# Shaping a nanobody against a clostridial sigma factor

The target was a sigma-70 family RNA polymerase sigma factor from Clostridium, one of the proteins that direct bacterial RNA polymerase to promoters. The site lay on its helices, where aliphatic and aromatic side chains were interspersed with polar and charged ones.

Target sequence: MNNIKLKILNFKCNDEDYLINKAIYGDKQSFSELIKKHKGYLYRTAYSYVKNEDYALEILQECTYRALLNIGKLKNSNYFKTWITRIIINCSIDFINKDSKVVQFNDEVVTNYEEAYLEEKLDLYNAMIC

Starting nanobody (VHH) sequence: QVQLQESGGGLVQPGGSLRLSCAASGSRSPDELFGWYRQTPGNQRELVATIFTPYLLMYADSLKGRFTISRENAENTVYLQMNSLKPEDTAIYYCKYYREVSDTYLADYWGQGTQVTVSS

Backbone model:
Amino acid sequence: MNNIKLKILNFKCNDEDYLINKAIYGDKQSFSELIKKHKGYLYRTAYSYVKNEDYALEILQECTYRALLNIGKLKNSNYFKTWITRIIINCSIDFINKDSKVVQFNDEVVTNYEEAYLEEKLDLYNAMIC
Amino acid sequence: QVQLQESGGGLVQPGGSLRLSCAASGSRSPDELFGWYRQTPGNQRELVATIFTPYLLMYADSLKGRFTISRENAENTVYLQMNSLKPEDTAIYYCKYYREVSDTYLADYWGQGTQVTVSS
């Protein structure tokens, strides 16, 4: 009996569009939940650029900060995934360019890594985000 | 501009506790990002903890819940509570503040660092 009520509440609380709209209007708890939901994706994206766990975590930190400052500018909740993806990619590129004296950019890096390897690193990352 | 002043470091026995403070002066808002990093000789600085919102914190996995970051908004102060300290926690601890300069660049501001030494 209690499980039925929990399932109904969980279904309603898991509406990502609801979280995005609240975050756009400044609700920090909703923003935090959005980041937690997408952290695995964001981490894997950063890792594909830098191939380094510590760098990927620093990039995720920068992405989270930029997203916090700018989510109120998002015009339509339907663009959230594309919007946050652009941020993590830009943070990754900026991170790479900080160590370079030459402005010759290389976009060819596409990693074919095992999902299981990334899931292990996500477990470590989950312990870092409380 | 924001000025950062760390305090609270020192010598402590294994299993002991310290609370580091980072006092920020200058223009601040509740949404400013602060974090703690540490550095041992010969290594790069590593993330210890960051606070983004009251609901979103980031910790290095190796801490296993021993460290807690917190913020006193009225005092412009960020704290790092360090419990159950181990010799491997010996490092210089730095407070860090991020400020957005453009959509593609964050400027880093660092404190002077405070030494934490955990001895047997």
């Amino acid at each position: 009996m209690n499980n039925i009520k929990l399932k109904i509440l969980n279904f309603k609380c898991n509406d990502e569009d609801y979280l995005i709209n609240k975050a756009i209007y400044g609700d920090k708890q909703s923003f935090s939940e959005l980041i937690k939901k997408h952290k695995g994706y964001l981490y894997r994206t950063a890792y594909s650029y830098v191939k380094n766990e510590d760098y990927a975590l620093e990039i995720l930190q920068e992405c989270t900060y930029r997203a916090l400052l700018n989510i109120g500018k998002l015009k339509n909740s339907n663009y959230f995934k594309t919007w946050i993806t652009r941020i993590i990619i830009n943070c990754s590129i900026d991170f790479i360019n900080k160590d370079s004296k030459v402005v010759q950019f290389n976009d060819e890096v596409v990693t074919n890594y095992e999902e299981a390897y990334l899931e292990e690193k996500l477990d470590l990352y989950n312990a870092m985000i409380c | 501009q924001v000025q950062l002043q760390e305090s609270g470091g020192g010598l402590v026995q294994p299993g002991g506790s310290l609370r580091l403070s980072c006092a920020a002066s200058g223009s601040r808002s509740p949404d400013e990002l602060f974090g703690w990093y540490r550095q041992t000789p010969g290594n790069q600085r590593e993330l210890v903890a960051t606070i983004f919102t009251p609901y979103l914190l980031m910790y290095a996995d190796s801490l296993k819940g021993r460290f807690t970051i917190s913020r006193e908004n009225a005092e412009n102060t960020v704290y790092l509570q360090m419990n159950s300290l181990k010799p491997e926690d010996t490092a210089i601890y730095y407070c860090k503040y991020y400020r957005e300069v453009s959509d593609t660049y964050l400027a880093d501001y660092w404190g002077q660092g405070t030494q934490v030494t955990v001895s047997s």

All structures and binding effects described here were computed, not measured, and remain predictions however plausible they seem. Residues were numbered sequentially along each chain, without an antibody scheme. Each mutant was made from, and compared with, the current lead. At first this was the starting nanobody, which could not be placed reliably on the target.

## 1. L56D, R99L and L106I

Combining L56D in CDR2 with R99L and L106I in CDR3 gave a mutant that ranked lower than the starting design. The substitutions added a carboxylate, removed a positive charge and moved a hydrophobic branch closer to the backbone. Neither design had a dependable pose, so contacts could not explain the decline.

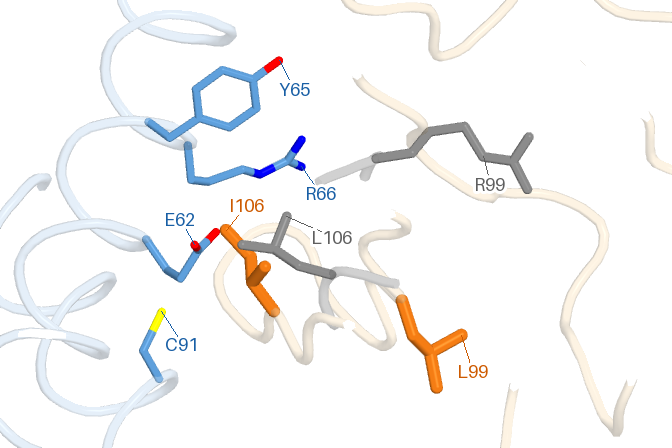
Binder substitutions L106I and R99L are shown with target E62, Y65, R66 and C91, with old side chains in gray, new ones in orange and target residues in blue. In every panel, a dashed line is a polar contact in that particular model; some don't hold up in repeat predictions, and the text doesn't count them.

## 2. F52P, L56F and T104N

The mutant carrying F52P and L56F in CDR2 and T104N in CDR3 also ranked lower. Proline removed an aromatic ring and may have constrained the loop unfavorably, but the placement remained uncertain and no single substitution could be blamed.

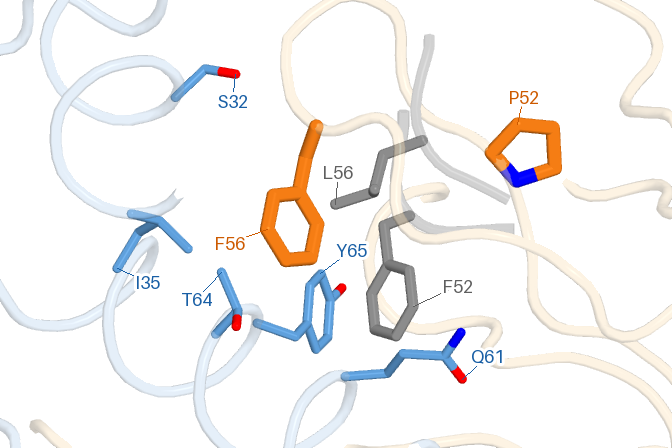
L56F and F52P are superposed on the original residues beside target S32, I35, Q61, T64 and Y65.

## 3. M58Y

On its own, M58Y in CDR2 lowered the ranking. A flexible methionine may have been easier to accommodate than a bulky phenol, although no trustworthy pose was available to support that reading.

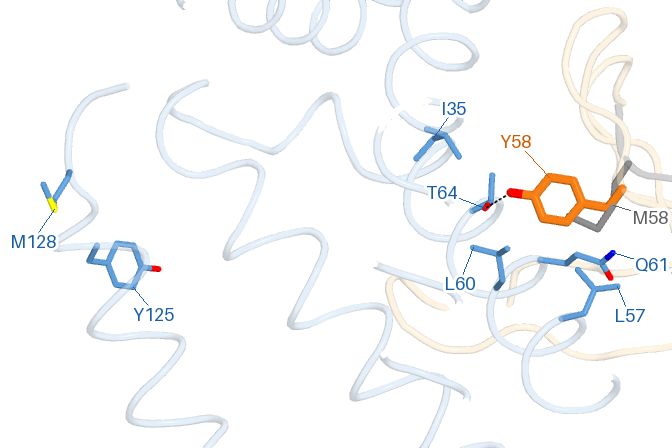
M58Y appears among target residues including I35, L57, L60, Q61 and T64.

## 4. Y98F

With Y98F in CDR3, the nanobody ranked about level with the starting design, which was retained. Removing the hydroxyl left the binding mode unresolved, and the group appeared to matter little in this background.

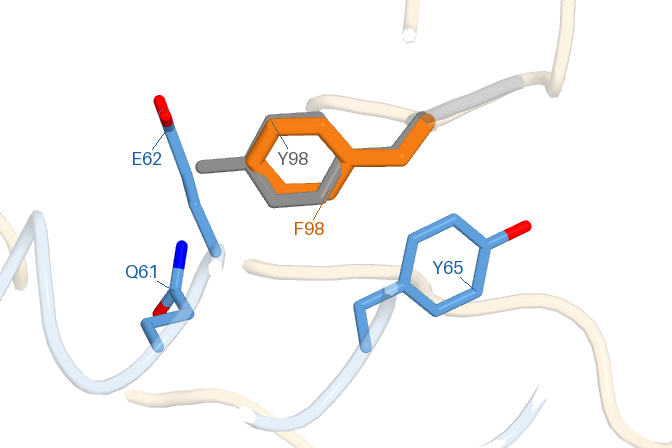
An overlay shows Y98F with target Q61, E62 and Y65.

## 5. F52V, Y55K and L57N

Together, the CDR2 substitutions F52V, Y55K and L57N ranked below the starting design. The loop lost two aromatic rings and a leucine, and so perhaps had less surface to bury, but there were still no reliable contacts to compare.

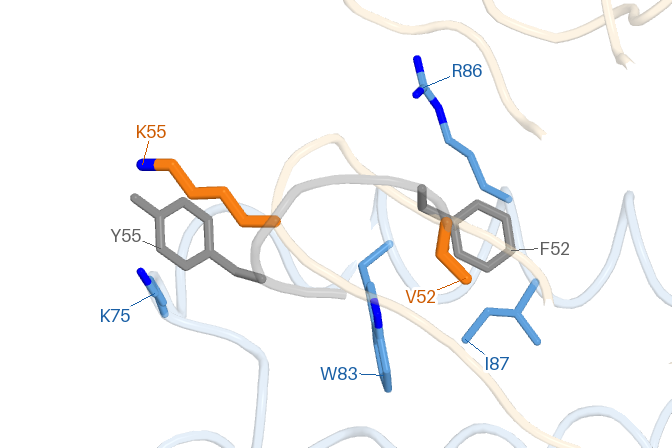
Y55K and F52V are overlaid on the original residues, with target K75, W83, R86 and I87 drawn.

## 6. Y59F and E100Q

Pairing Y59F in CDR2 with E100Q in CDR3 produced a mutant that ranked higher and became the current lead. For the first time, the model gave a well-defined complex. Binder Q100 rested against target L69 and hydrogen-bonded to target N70, while binder F59 only grazed target L57.

A neutral amide is cheaper to bury beside leucine than a carboxylate, and it can donate hydrogen bonds. That made E100Q a plausible contributor, although its effect was not separated from that of Y59F.

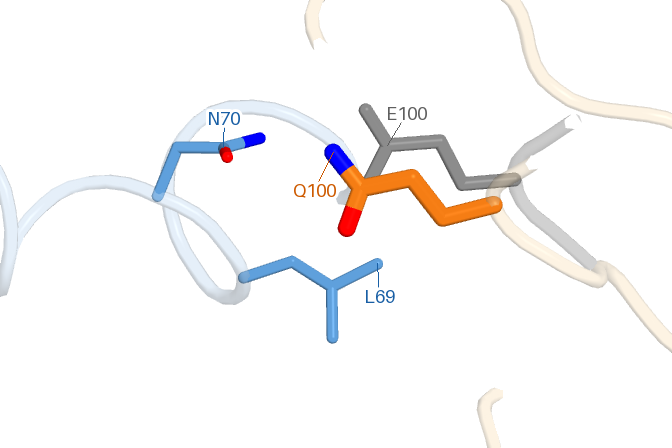
E100Q is shown with target L69 and N70.

## 7. D103L and Y105H

The CDR3 substitutions D103L and Y105H left the ranking essentially unchanged and were not kept. Binder D103 had formed a salt bridge with target K73, whereas leucine merely brushed target N70 and K73. Binder Y105 had lacked a steady partner, and histidine made only marginal contact with target D94. The salt bridge therefore seemed dispensable, though an accompanying shift in pose complicated the comparison.

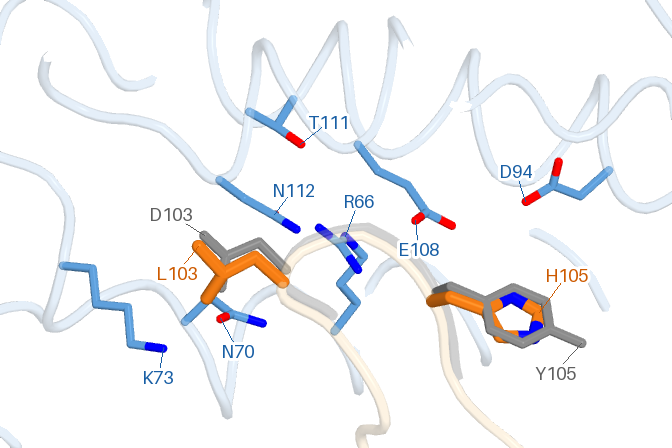
A superposition shows D103L and Y105H with target residues including R66, N70, K73 and D94.

## 8. Y55R and T104I

Introducing Y55R in CDR2 and T104I in CDR3 made the nanobody rank far lower. In the current lead, binder Y55 lay against target Q29 and made a backbone hydrogen bond with target K36, while binder T104 scarcely reached target R66 and D94. The mutant could no longer be placed with confidence. Arginine may have been repelled by target K28 and K36, but a contribution from T104I could not be excluded.

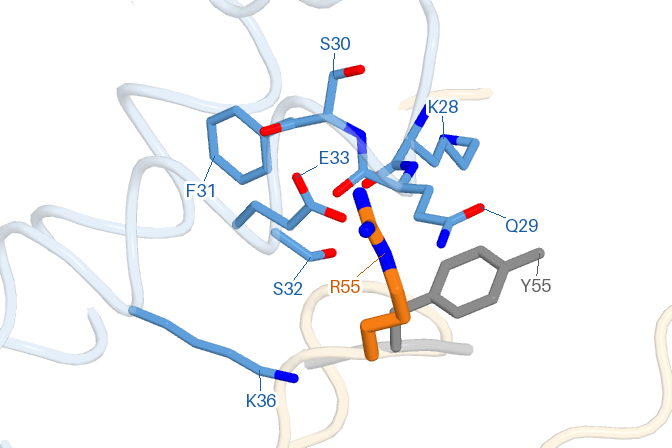
Y55R is shown in superposition with target residues including K28, Q29, S32 and K36.

## 9. Y55G and L106Q

Y55G in CDR2 with L106Q in CDR3 likewise ranked far lower, and the pose became uncertain. Glycine removed the side chain at a position that had met target Q29 and K36, and probably loosened the loop. Binder L106 had nestled against target E62, Y65 and R66, whose ring and methylene groups may have suited leucine better than a polar amide. Either change could have caused the drop.

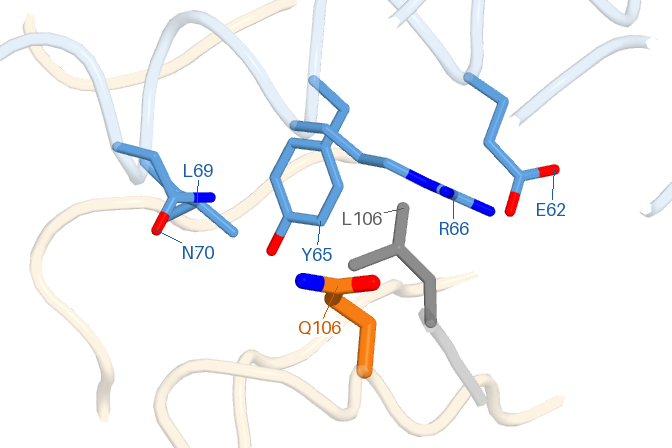
An overlay shows L106Q with target E62, Y65, R66, L69 and N70.

## 10. F52W and T104A

The combination of F52W in CDR2 and T104A in CDR3 ranked far below the current lead. Binder F52 had been seated against target Q61, T64 and Y65, whereas binder T104 was peripheral, and the mutant had no reliable binding mode. The larger indole may have overfilled the space, although this was the second steep fall to involve position 104.

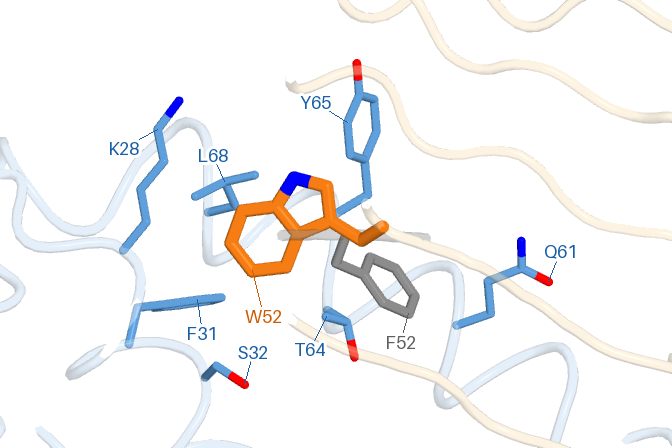
F52W appears with target residues including Q61, T64, Y65 and L68.

## 11. Y98K

The single CDR3 substitution Y98K ranked higher and was carried forward in the current lead. Like the tyrosine before it, lysine packed against target Y65 and made a backbone hydrogen bond with it, but it also formed a salt bridge with target E62.

Its methylene chain apparently stood in for the ring while delivering a complementary charge. The earlier neutral result for Y98F, which added no charge, was consistent with this view, though it came from a different background.

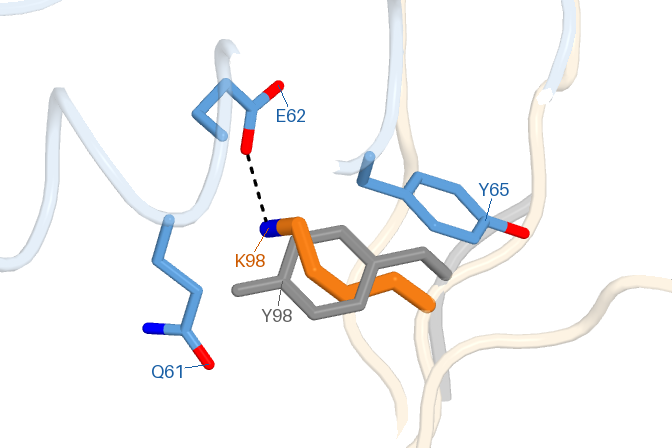
Y98K is shown with target Q61, E62 and Y65.

## 12. R99Q

R99Q in CDR3 ranked about the same as the current lead, which stayed in place. Both arginine and glutamine only skimmed target Y65, suggesting that the charge at this position contributed little.

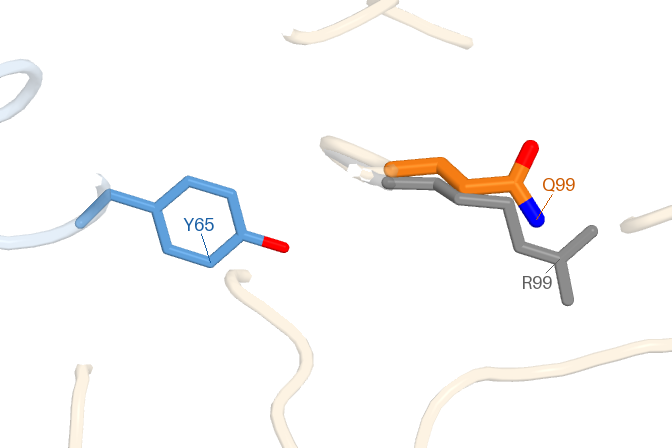
A superposition shows R99Q beside target Y65.

## 13. T53M

The ranking fell with T53M in CDR2. Threonine had contacted target K28 and L68 and hydrogen-bonded to target S32, whereas methionine kept only the K28 contact.

The change also spread through the loop. Binder T50 lost its hydrogen bond to target Q61, binder F52 its packing against that residue, and binder Y55 its contact with target Q29. New contacts from binder F52 and F59 to target L68 and T64, respectively, evidently did not compensate. A short, hydroxyl-bearing side chain seemed the better fit.

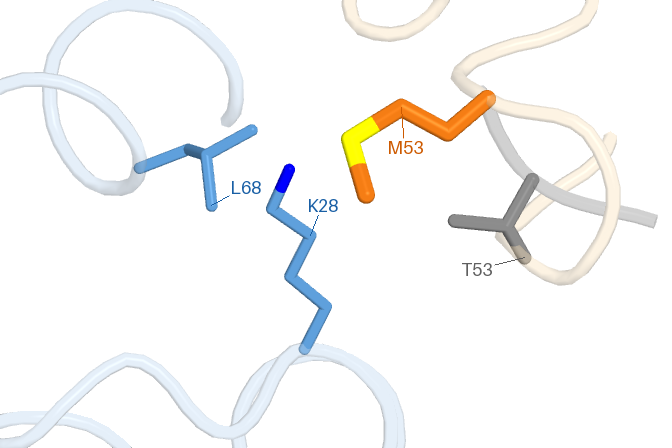
An overlay shows T53M with target K28 and L68.

## 14. F52M, Y55S and K96T

A mutant with F52M and Y55S in CDR2 and K96T in CDR3 ranked lower. Binder M52 preserved the contacts with target Q61, T64 and Y65. Binder S55 kept the backbone hydrogen bond with target K36 and gained a hydrogen bond to target S32, but gave up tyrosine's packing against target K28 and Q29. Position 96 had no steady target contact in either form.

Elsewhere, binder M58 reached target T64 and binder T53 lost touch with target L68. Reduced aromatic packing was a reasonable explanation, but the three effects could not be separated.

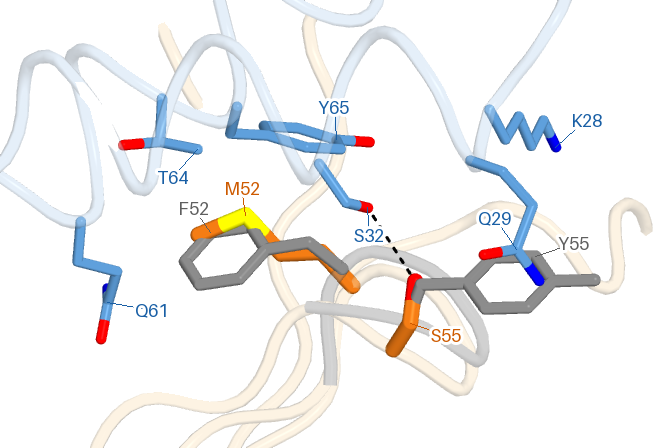
F52M and Y55S are shown with target K28, Q29, S32, Q61, T64 and Y65.

## 15. E32S, R99Q and D103E

With E32S in CDR1 and R99Q and D103E in CDR3, the nanobody ranked far higher and became the current lead. The contacts did not explain the gain. Before and after, binder positions 32 and 99 only grazed target Y65, and position 103, which by this stage no longer paired with target K73, had no steady partner. Since R99Q alone had been neutral, the benefit presumably involved E32S, D103E or an interplay among the three.

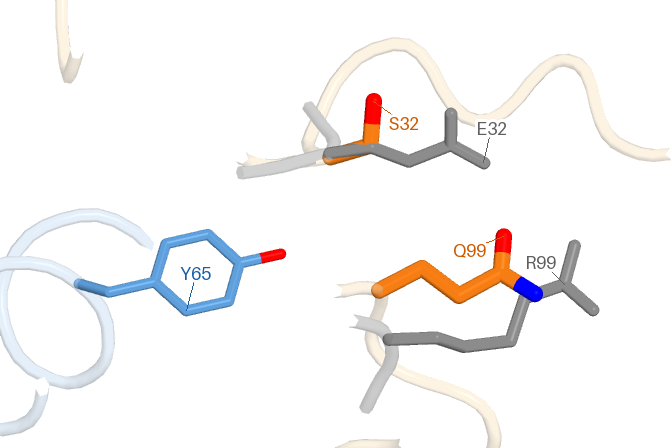
E32S and R99Q are superposed on the preceding residues beside target Y65.

## The final design and the preferences of the site

Mutant 15 was the best design overall, ranking far higher than the start, with a confidently predicted interface. It carried E32S, Y59F, Y98K, R99Q, E100Q and D103E.

Final sequence: QVQLQESGGGLVQPGGSLRLSCAASGSRSPDSLFGWYRQTPGNQRELVATIFTPYLLMFADSLKGRFTISRENAENTVYLQMNSLKPEDTAIYYCKYKQQVSETYLADYWGQGTQVTVSS

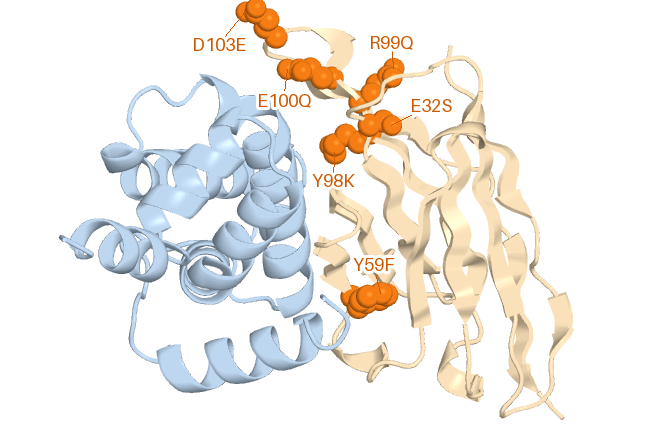
The whole final complex is shown with the target in pale blue, the binder in pale orange and side chains that differ from the start as orange spheres.

The modelled interface centered on target Q61 and Y65. Binder L33 and F52 packed against both, binder Y37 and T50 hydrogen-bonded to Q61, and binder M58 lay against target L60 and Q61. Binder K98 and L106 flanked Y65, and binder D31 made a backbone hydrogen bond with it. Binder T53, Y55 and L56 covered the stretch from target K28 to K36.

The predictions favored a lysine at binder position 98, able both to pack and to pair with target E62, and a small hydroxyl-bearing residue at 53 facing target S32. Less directly, because the evidence came from combined substitutions, they favored a neutral amide at 100 beside target L69, phenylalanine at 52, tyrosine at 55 and leucine at 56 and 106. They argued against a long nonpolar residue at 53 or tyrosine at 58 and, more tentatively, against resizing F52, making position 55 basic or very small, or making position 106 polar.